Side-chain requirements of a minibinder against a 2-oxoacid:ferredoxin oxidoreductase subunit

An arginine stands out from a helix of 2-oxoacid:ferredoxin oxidoreductase subunit gamma, offering a binder both a charged tip and a long aliphatic stem. Valine and leucine side chains surround it, and nearby strands and loops expose backbone groups for hydrogen bonding. This surface is the target of a 73-residue minibinder.

Target sequence: MRKVKKTEVRIAGFGGQGVVLAGVVLGRAAVLYDKNKAIQTQSYGAEARGGGARSEVIIADDSIDYPKVRHPDVLVAMSQQALDKYLGDLKPGGVLLIDSELVKNLPPEREFTIYRFPFSRIANDEFGRTIVANVIMLGTLTDLTKLVSFEAMKSSIRTSVPKGTEEMNLKALQRGMHLAKTS

Starting binder sequence: EVIEIQVDKTHRLKIYREAGLGVLEVYDGDEVVARVFSPTDITIAQEQEDGIYRVTAYDADGEVLAIVDQPLN

This is the structural model for those sequences.
């Protein structure tokens, strides 16, 4: 059994839709094949006055005590507003993954490990659907962090997306999986 | 099958299977606060002490998945 250090991922962005699903998909993937444990959390509704939506996923090889973690190891910001709101919570030296089409003002690179990819542009230009940007992002997140296996993420995507969209979303996932490798 | 447990006016739990996974959802009002996932069915143990409601989630082998604490209302 492979040991996985407790890791918190926060995914945040516009509109809430898709961001919460991305967290659910990641949490489901984490438990499929690796005997890890996962909690997914979300915040919206009461947060409507303050902006969009967010989801957290805590992944560990041991039991998870909630609600103890407030400083993510990985922040995914799918909008500038999400970055501005949540950057202060990211652990020093943490990983920042952003949609470079929607996030333009970044912290100094020496403070964080920053990855930037045009998820929403790729979703629109190559898939004709901006809604798949989160799936492309999950592919990149999986490749960069290795928190879950590619097969686990594929399985979670297949069972989490609307019926009839599986092939498109799996292609979007694979596209994201290769982004860092070709950059 | 969905199992629903009402803890108090605003806190409740749901336990079900979806897409081959066991799921525990913890609610505050209408909002999901946390979801715990398992490749197996989930069972729980509940305890209340000092104004804290604690849910311990287990997989089918009896291994602890998560401990979720919430203040009681």

All structures and outcomes here are computed rather than measured, with each effect judged by comparing predicted interfaces.

In the starting design, binder E18 forms a salt bridge with that arginine, target R28, while binder L21 and F37 lie against it and its nonpolar neighbours. The binder's fourth strand pairs with target Q40 through the backbone of R35, and its seventh strand pairs with the target loop at I64 and Y66. Each variant is made from and compared with the current lead, initially this design. Changes always refer to binder residues.

The L21I/R35P variant is a far poorer predicted binder. In the lead, binder L21, on the third strand, rests against target R28, V31 and L32, while binder R35 touches target V24 and hydrogen bonds to Q40 and Q42. The variant cannot be placed reliably on the target. Proline lacks the amide hydrogen used in strand pairing and is a plausible cause, although its effect is not separated from that of the isoleucine.

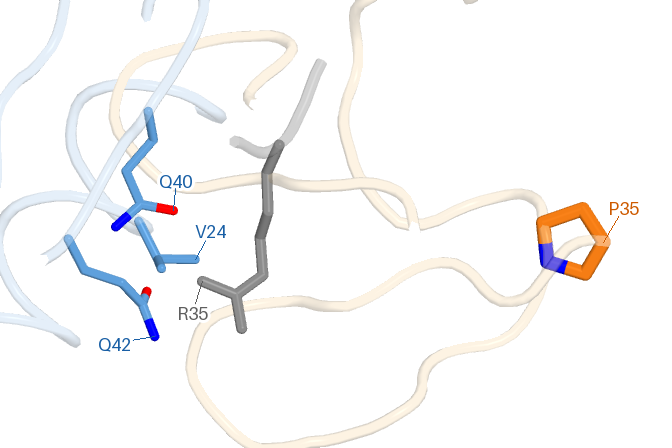
R35P near target V24, Q40 and Q42, with the variant laid onto the earlier pose, the old side chain in gray, the new one in orange and target residues in blue. Each close-up shows one of several predicted models, with close polar atoms joined by dashes; the text goes by what most predictions agree on, which may be fewer bonds.

L65K is predicted to be strongly deleterious. Binder L65, on the seventh strand, lies against target K37 and shares a backbone hydrogen bond with target I64. No dependable complex emerges with lysine, possibly because it replaces a nonpolar contact with a positive charge next to another lysine.

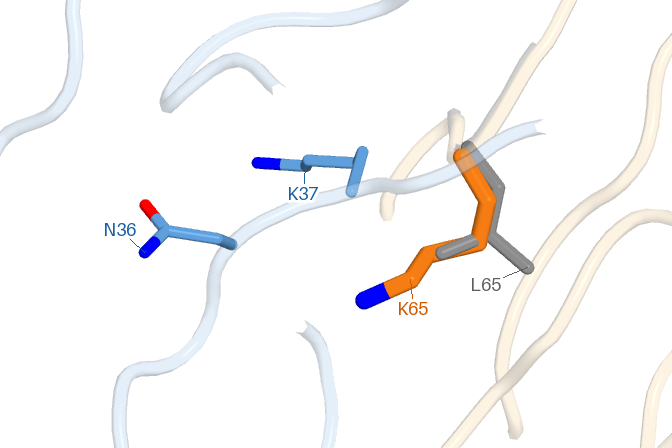
L65K beside target N36 and K37.

R35V/V36Y is far inferior by the score. Valine cannot reproduce the reach or polar groups of binder R35, and tyrosine puts a large ring where binder V36 meets target I39. With the variant's position uncertain, either change to the fourth strand could be responsible.

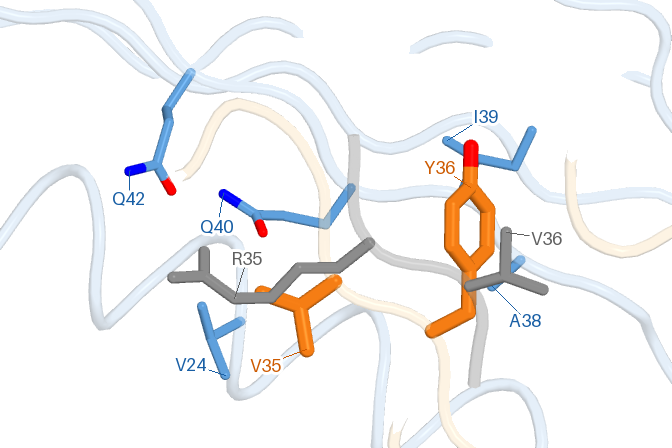
R35V/V36Y laid onto the earlier pose, with target V24, A38, I39, Q40 and Q42.

The V33F/V36W combination is a much poorer predicted binder. The lead's valines at 33 and 36 contact target Y66 and I39, respectively, and the aromatic replacements leave no trustworthy arrangement of the chains. Crowding is a reasonable inference, though it cannot be assigned to one ring.

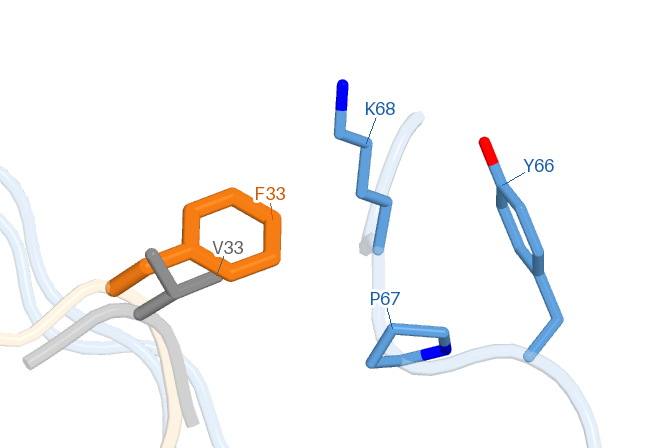
V33F with target Y66, P67 and K68.

Together, R35M/L65A are predicted to be highly deleterious. Methionine retains some of the arginine's length but none of its side-chain hydrogen-bond donors, while alanine removes most of the surface that meets target K37. Both interface strands of the binder are altered at once, and the docking becomes uncertain.

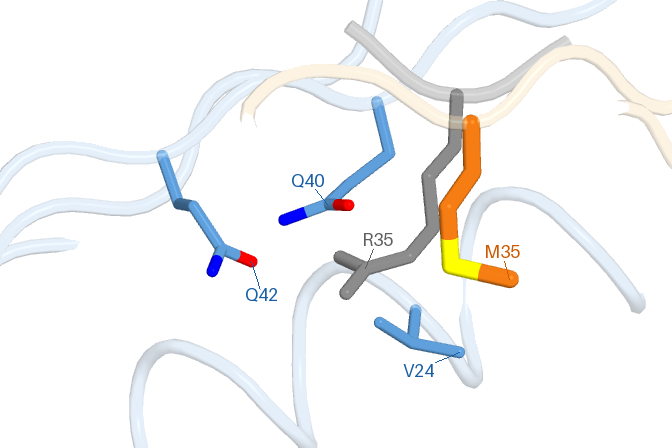
R35M with target V24, Q40 and Q42.

By the score, F37M/D69Y is greatly inferior. Binder F37, on the fourth strand, nestles among target V24, G27, R28, V31 and Q40, whereas binder D69 bonds through its backbone to target Y66. The variant has no well-defined binding mode. Losing the ring seems the likelier cause, but the tyrosine may contribute.

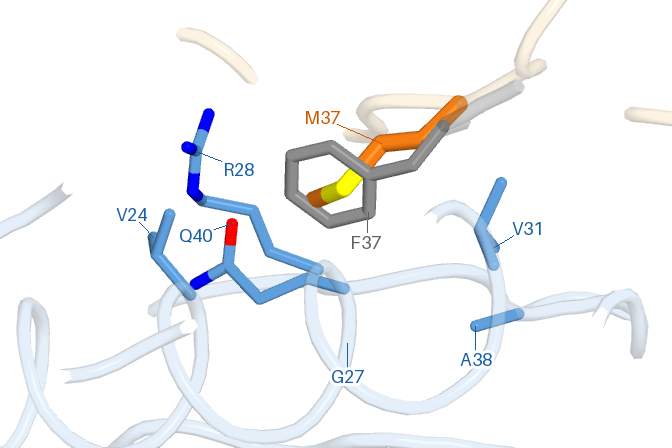
F37M among target V24, G27, R28, V31, A38 and Q40.

L21G/P39L yields a far poorer predicted binder. Binder L21 and the loop residue P39 both touch target V31 in the lead. Glycine removes one side chain and leucine lifts the proline's constraint on the loop, so lost packing and added flexibility could each explain why no reliable complex is found.

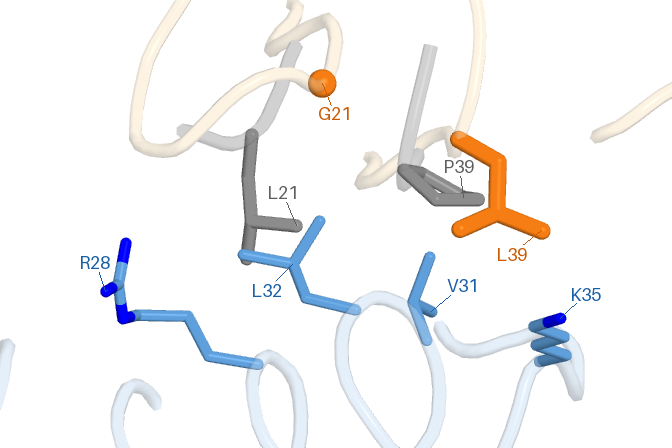
L21G/P39L near target R28, V31, L32 and K35.

The single change F37I is predicted to be strongly deleterious. It leaves the binder without a credible placement, so hydrophobicity alone appears insufficient here. Target G27 has no side chain, and the resulting hollow in the helix probably suits a flat ring better than a branched isoleucine or the flexible methionine tried earlier.

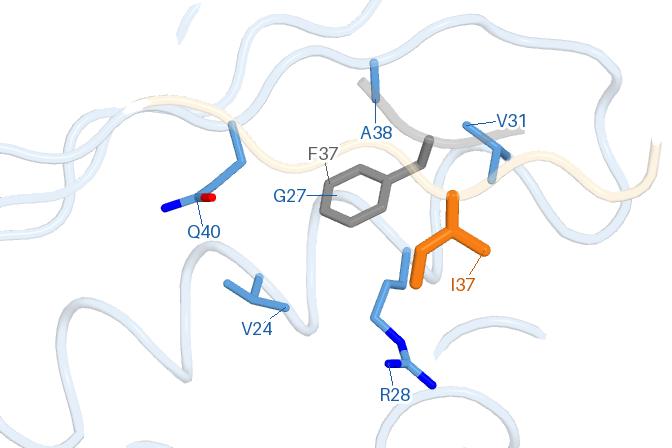
F37I laid onto the earlier pose, among target V24, G27, R28, V31, A38 and Q40.

R35G is far inferior by the score. This variant isolates position 35, removing the side chain that extends toward target V24 and Q42, and its docking is unresolved. Glycine also favors strands poorly, but the losses in variants carrying the more strand-compatible valine and methionine are consistent with a role for the arginine itself.

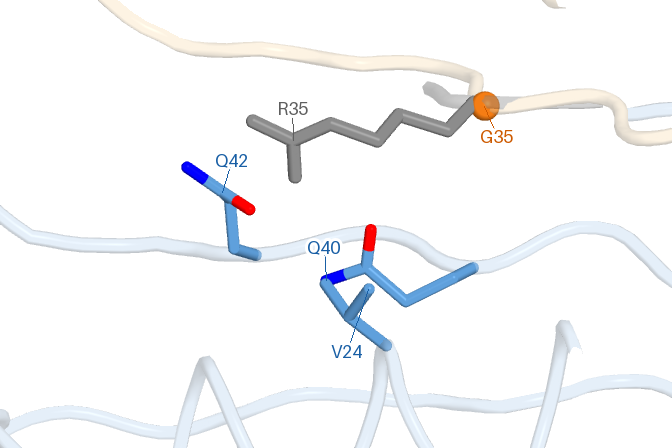
R35G laid onto the earlier pose, with target V24, Q40 and Q42.

With L21K/S38E, the design becomes a much poorer predicted binder. Lysine would bring a positive charge close to target R28, and glutamate would add a negative one where binder S38 only grazes target V31. The complex is too uncertain to inspect, but either charge might be poorly accommodated beside this largely nonpolar patch.

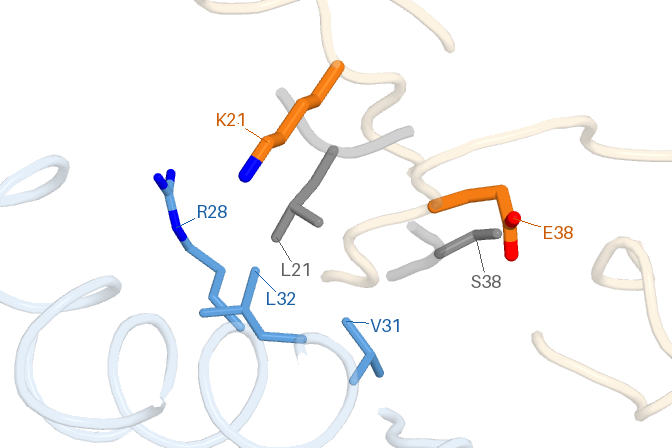
L21K/S38E laid onto the earlier pose, with target R28, V31 and L32.

I67H is predicted to be neutral and is not carried forward. Histidine preserves the backbone hydrogen bonds from this seventh-strand position to target I64 and Y66, and adds a contact with target D65 that brings no evident gain. The position seems to work mainly through its backbone.

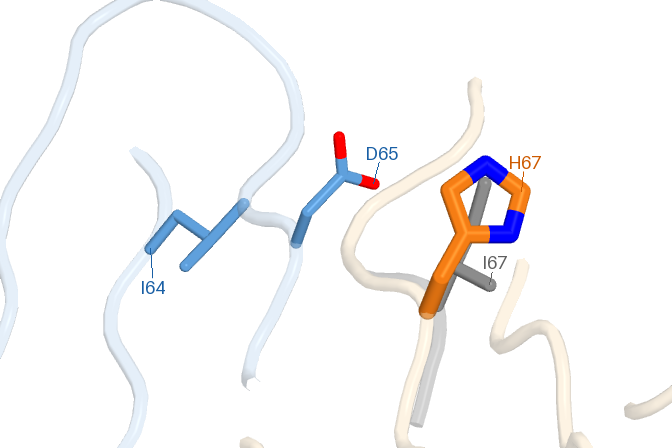
I67H beside target I64 and D65.

L21N on its own is greatly inferior by the score. Asparagine is close to leucine in size, but its polar amide is a poor substitute against target V31, L32 and the stem of R28, and no firm placement results. Along with the earlier variants at 21, this suggests a need for nonpolar packing, perhaps specifically in leucine's shape.

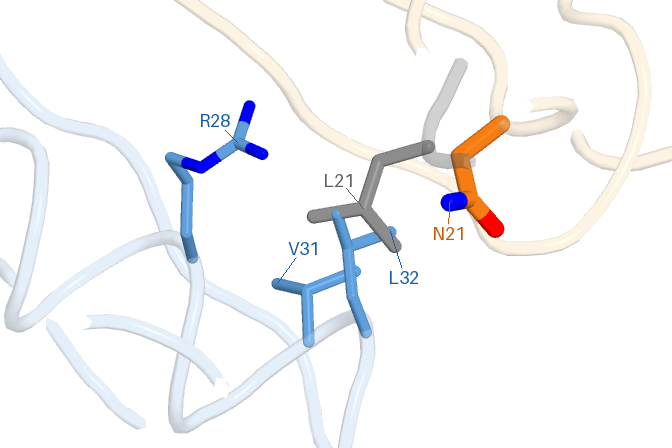
L21N with target R28, V31 and L32.

A19G gives a far poorer predicted binder. The methyl group of binder A19, in a loop, touches target T159, and without it the binding mode is indeterminate. That small contact may matter, or glycine may loosen the loop between binder E18 and L21.

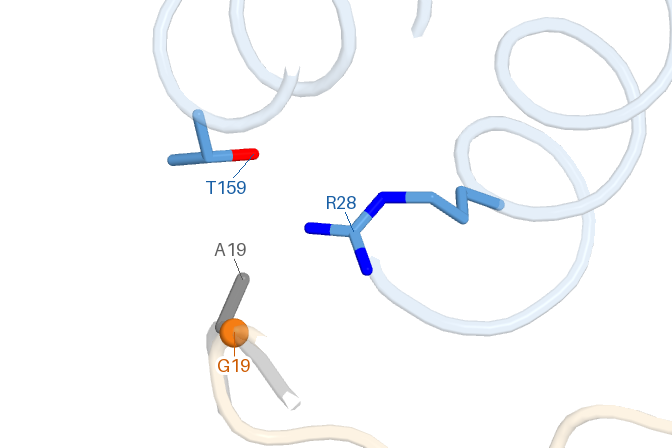
A19G near target R28 and T159.

A34L is predicted to be strongly beneficial, and this variant becomes the current lead. Where alanine on the fourth strand reaches only target I39, leucine contacts I39, T41 and P67. Hydrogen bonds also appear on either side, joining the backbones of binder V32 and V33 to target Q42, and the backbone of binder F37 to that of target A38. The larger side chain apparently fills a space between the target's strand and loop, allowing a longer stretch of strand pairing.

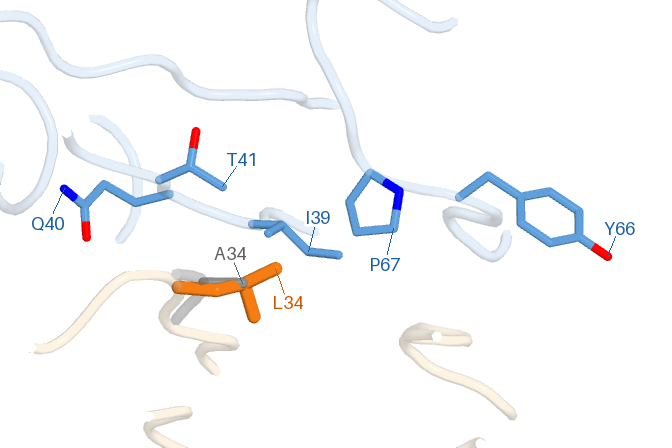
A34L among target I39, Q40, T41, Y66 and P67.

A19G/L34D is far inferior by the score to this new lead. The binder adopts a different pose, in which position 19 loses target T159, position 34 loses target I39, T41 and P67, and neither finds a lasting partner. Burying aspartate at the leucine's site would probably be costly, but A19G is already deleterious alone in the starting design, so the loss cannot be apportioned.

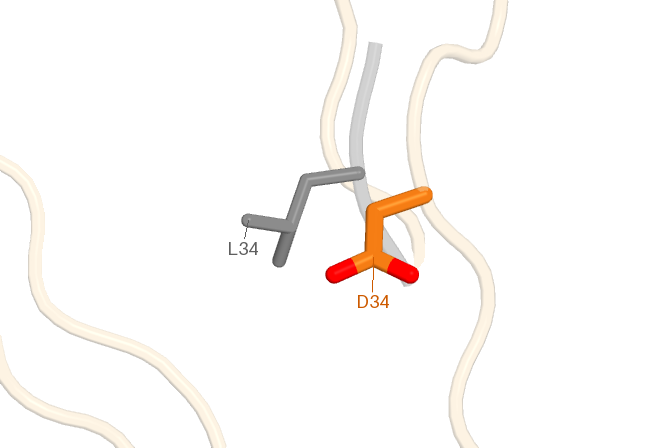
L34D, with the earlier binder laid onto the variant's pose.

The E63Q variant is a much poorer predicted binder. Binder E63, in a loop, makes only marginal contact with target K37, and glutamine makes no consistent contact at all. Lost attraction to the lysine may contribute, although the contacts do not account for so large an effect.

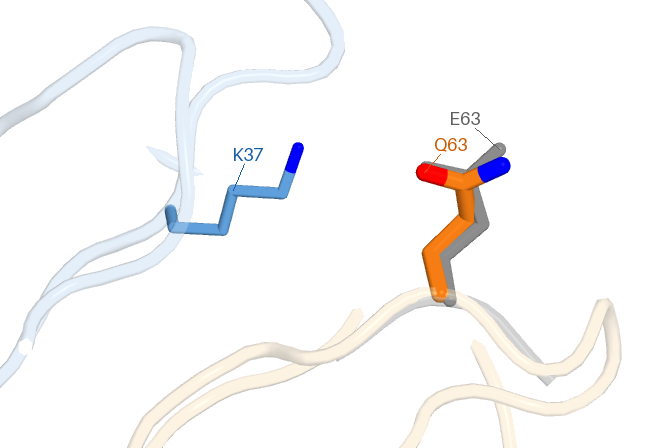
E63Q near target K37.

V33T/Y53N is superior by the score and becomes the current lead, with L34 retained. Threonine keeps the backbone hydrogen bond from position 33 to target Q42, and neither tyrosine nor asparagine at 53, on the binder's sixth strand, engages the target consistently. These contacts leave the gain unexplained, and neither change can be credited separately.

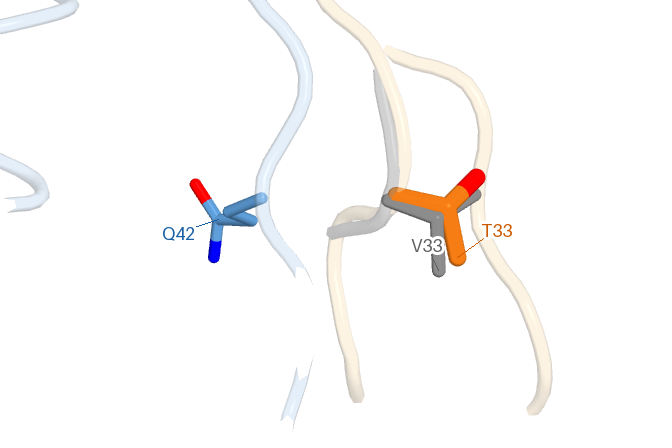
V33T beside target Q42.

E63Y is predicted to be deleterious. In the current lead, binder E63 lies against target K37 and forms a salt bridge with it, whereas tyrosine holds no persistent contact. Since both uncharged replacements fare worse than glutamate, the negative charge is probably what this position contributes.

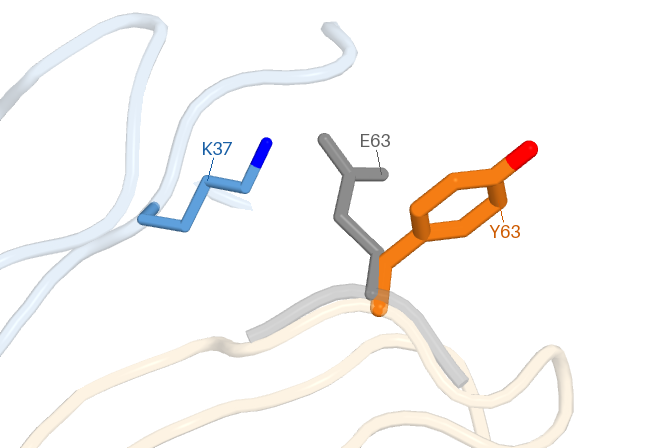
E63Y near target K37.

The best design overall carries V33T/A34L/Y53N and is a far better predicted binder than the starting design, with a confidently modelled interface.

Final binder sequence: EVIEIQVDKTHRLKIYREAGLGVLEVYDGDEVTLRVFSPTDITIAQEQEDGINRVTAYDADGEVLAIVDQPLN

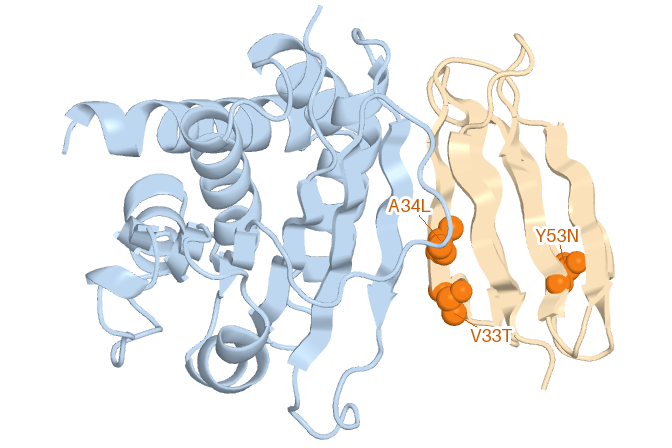
The whole final complex, with the target in pale blue, the binder in pale orange and the side chains of V33T/A34L/Y53N as orange spheres.

Against this target, the predictions favor a binder whose fourth strand pairs with target A38, Q40 and Q42 and presents well-matched side chains. These are leucine at 34 against target I39 and T41, arginine at 35 beside target V24, Q40 and Q42, and phenylalanine at 37 over target G27. Around target R28, which binder E18 meets with a salt bridge, they favor leucine at binder position 21 and alanine over glycine at 19. Near target K37 they favor glutamate at binder position 63 and leucine at 65, with the seventh strand paired to target I64 and Y66. Binder position 67 tolerates histidine, while T33 and N53 are supported only as a pair.

The predictions disfavor polar residues at the binder's nonpolar contacts, glycine at 19 or 35, loss of the ring at 37, and either adding positive charge or removing negative charge beside target K37. Large aromatic residues at binder positions 33 and 36 also appear unfavorable, although that evidence comes only from combined changes.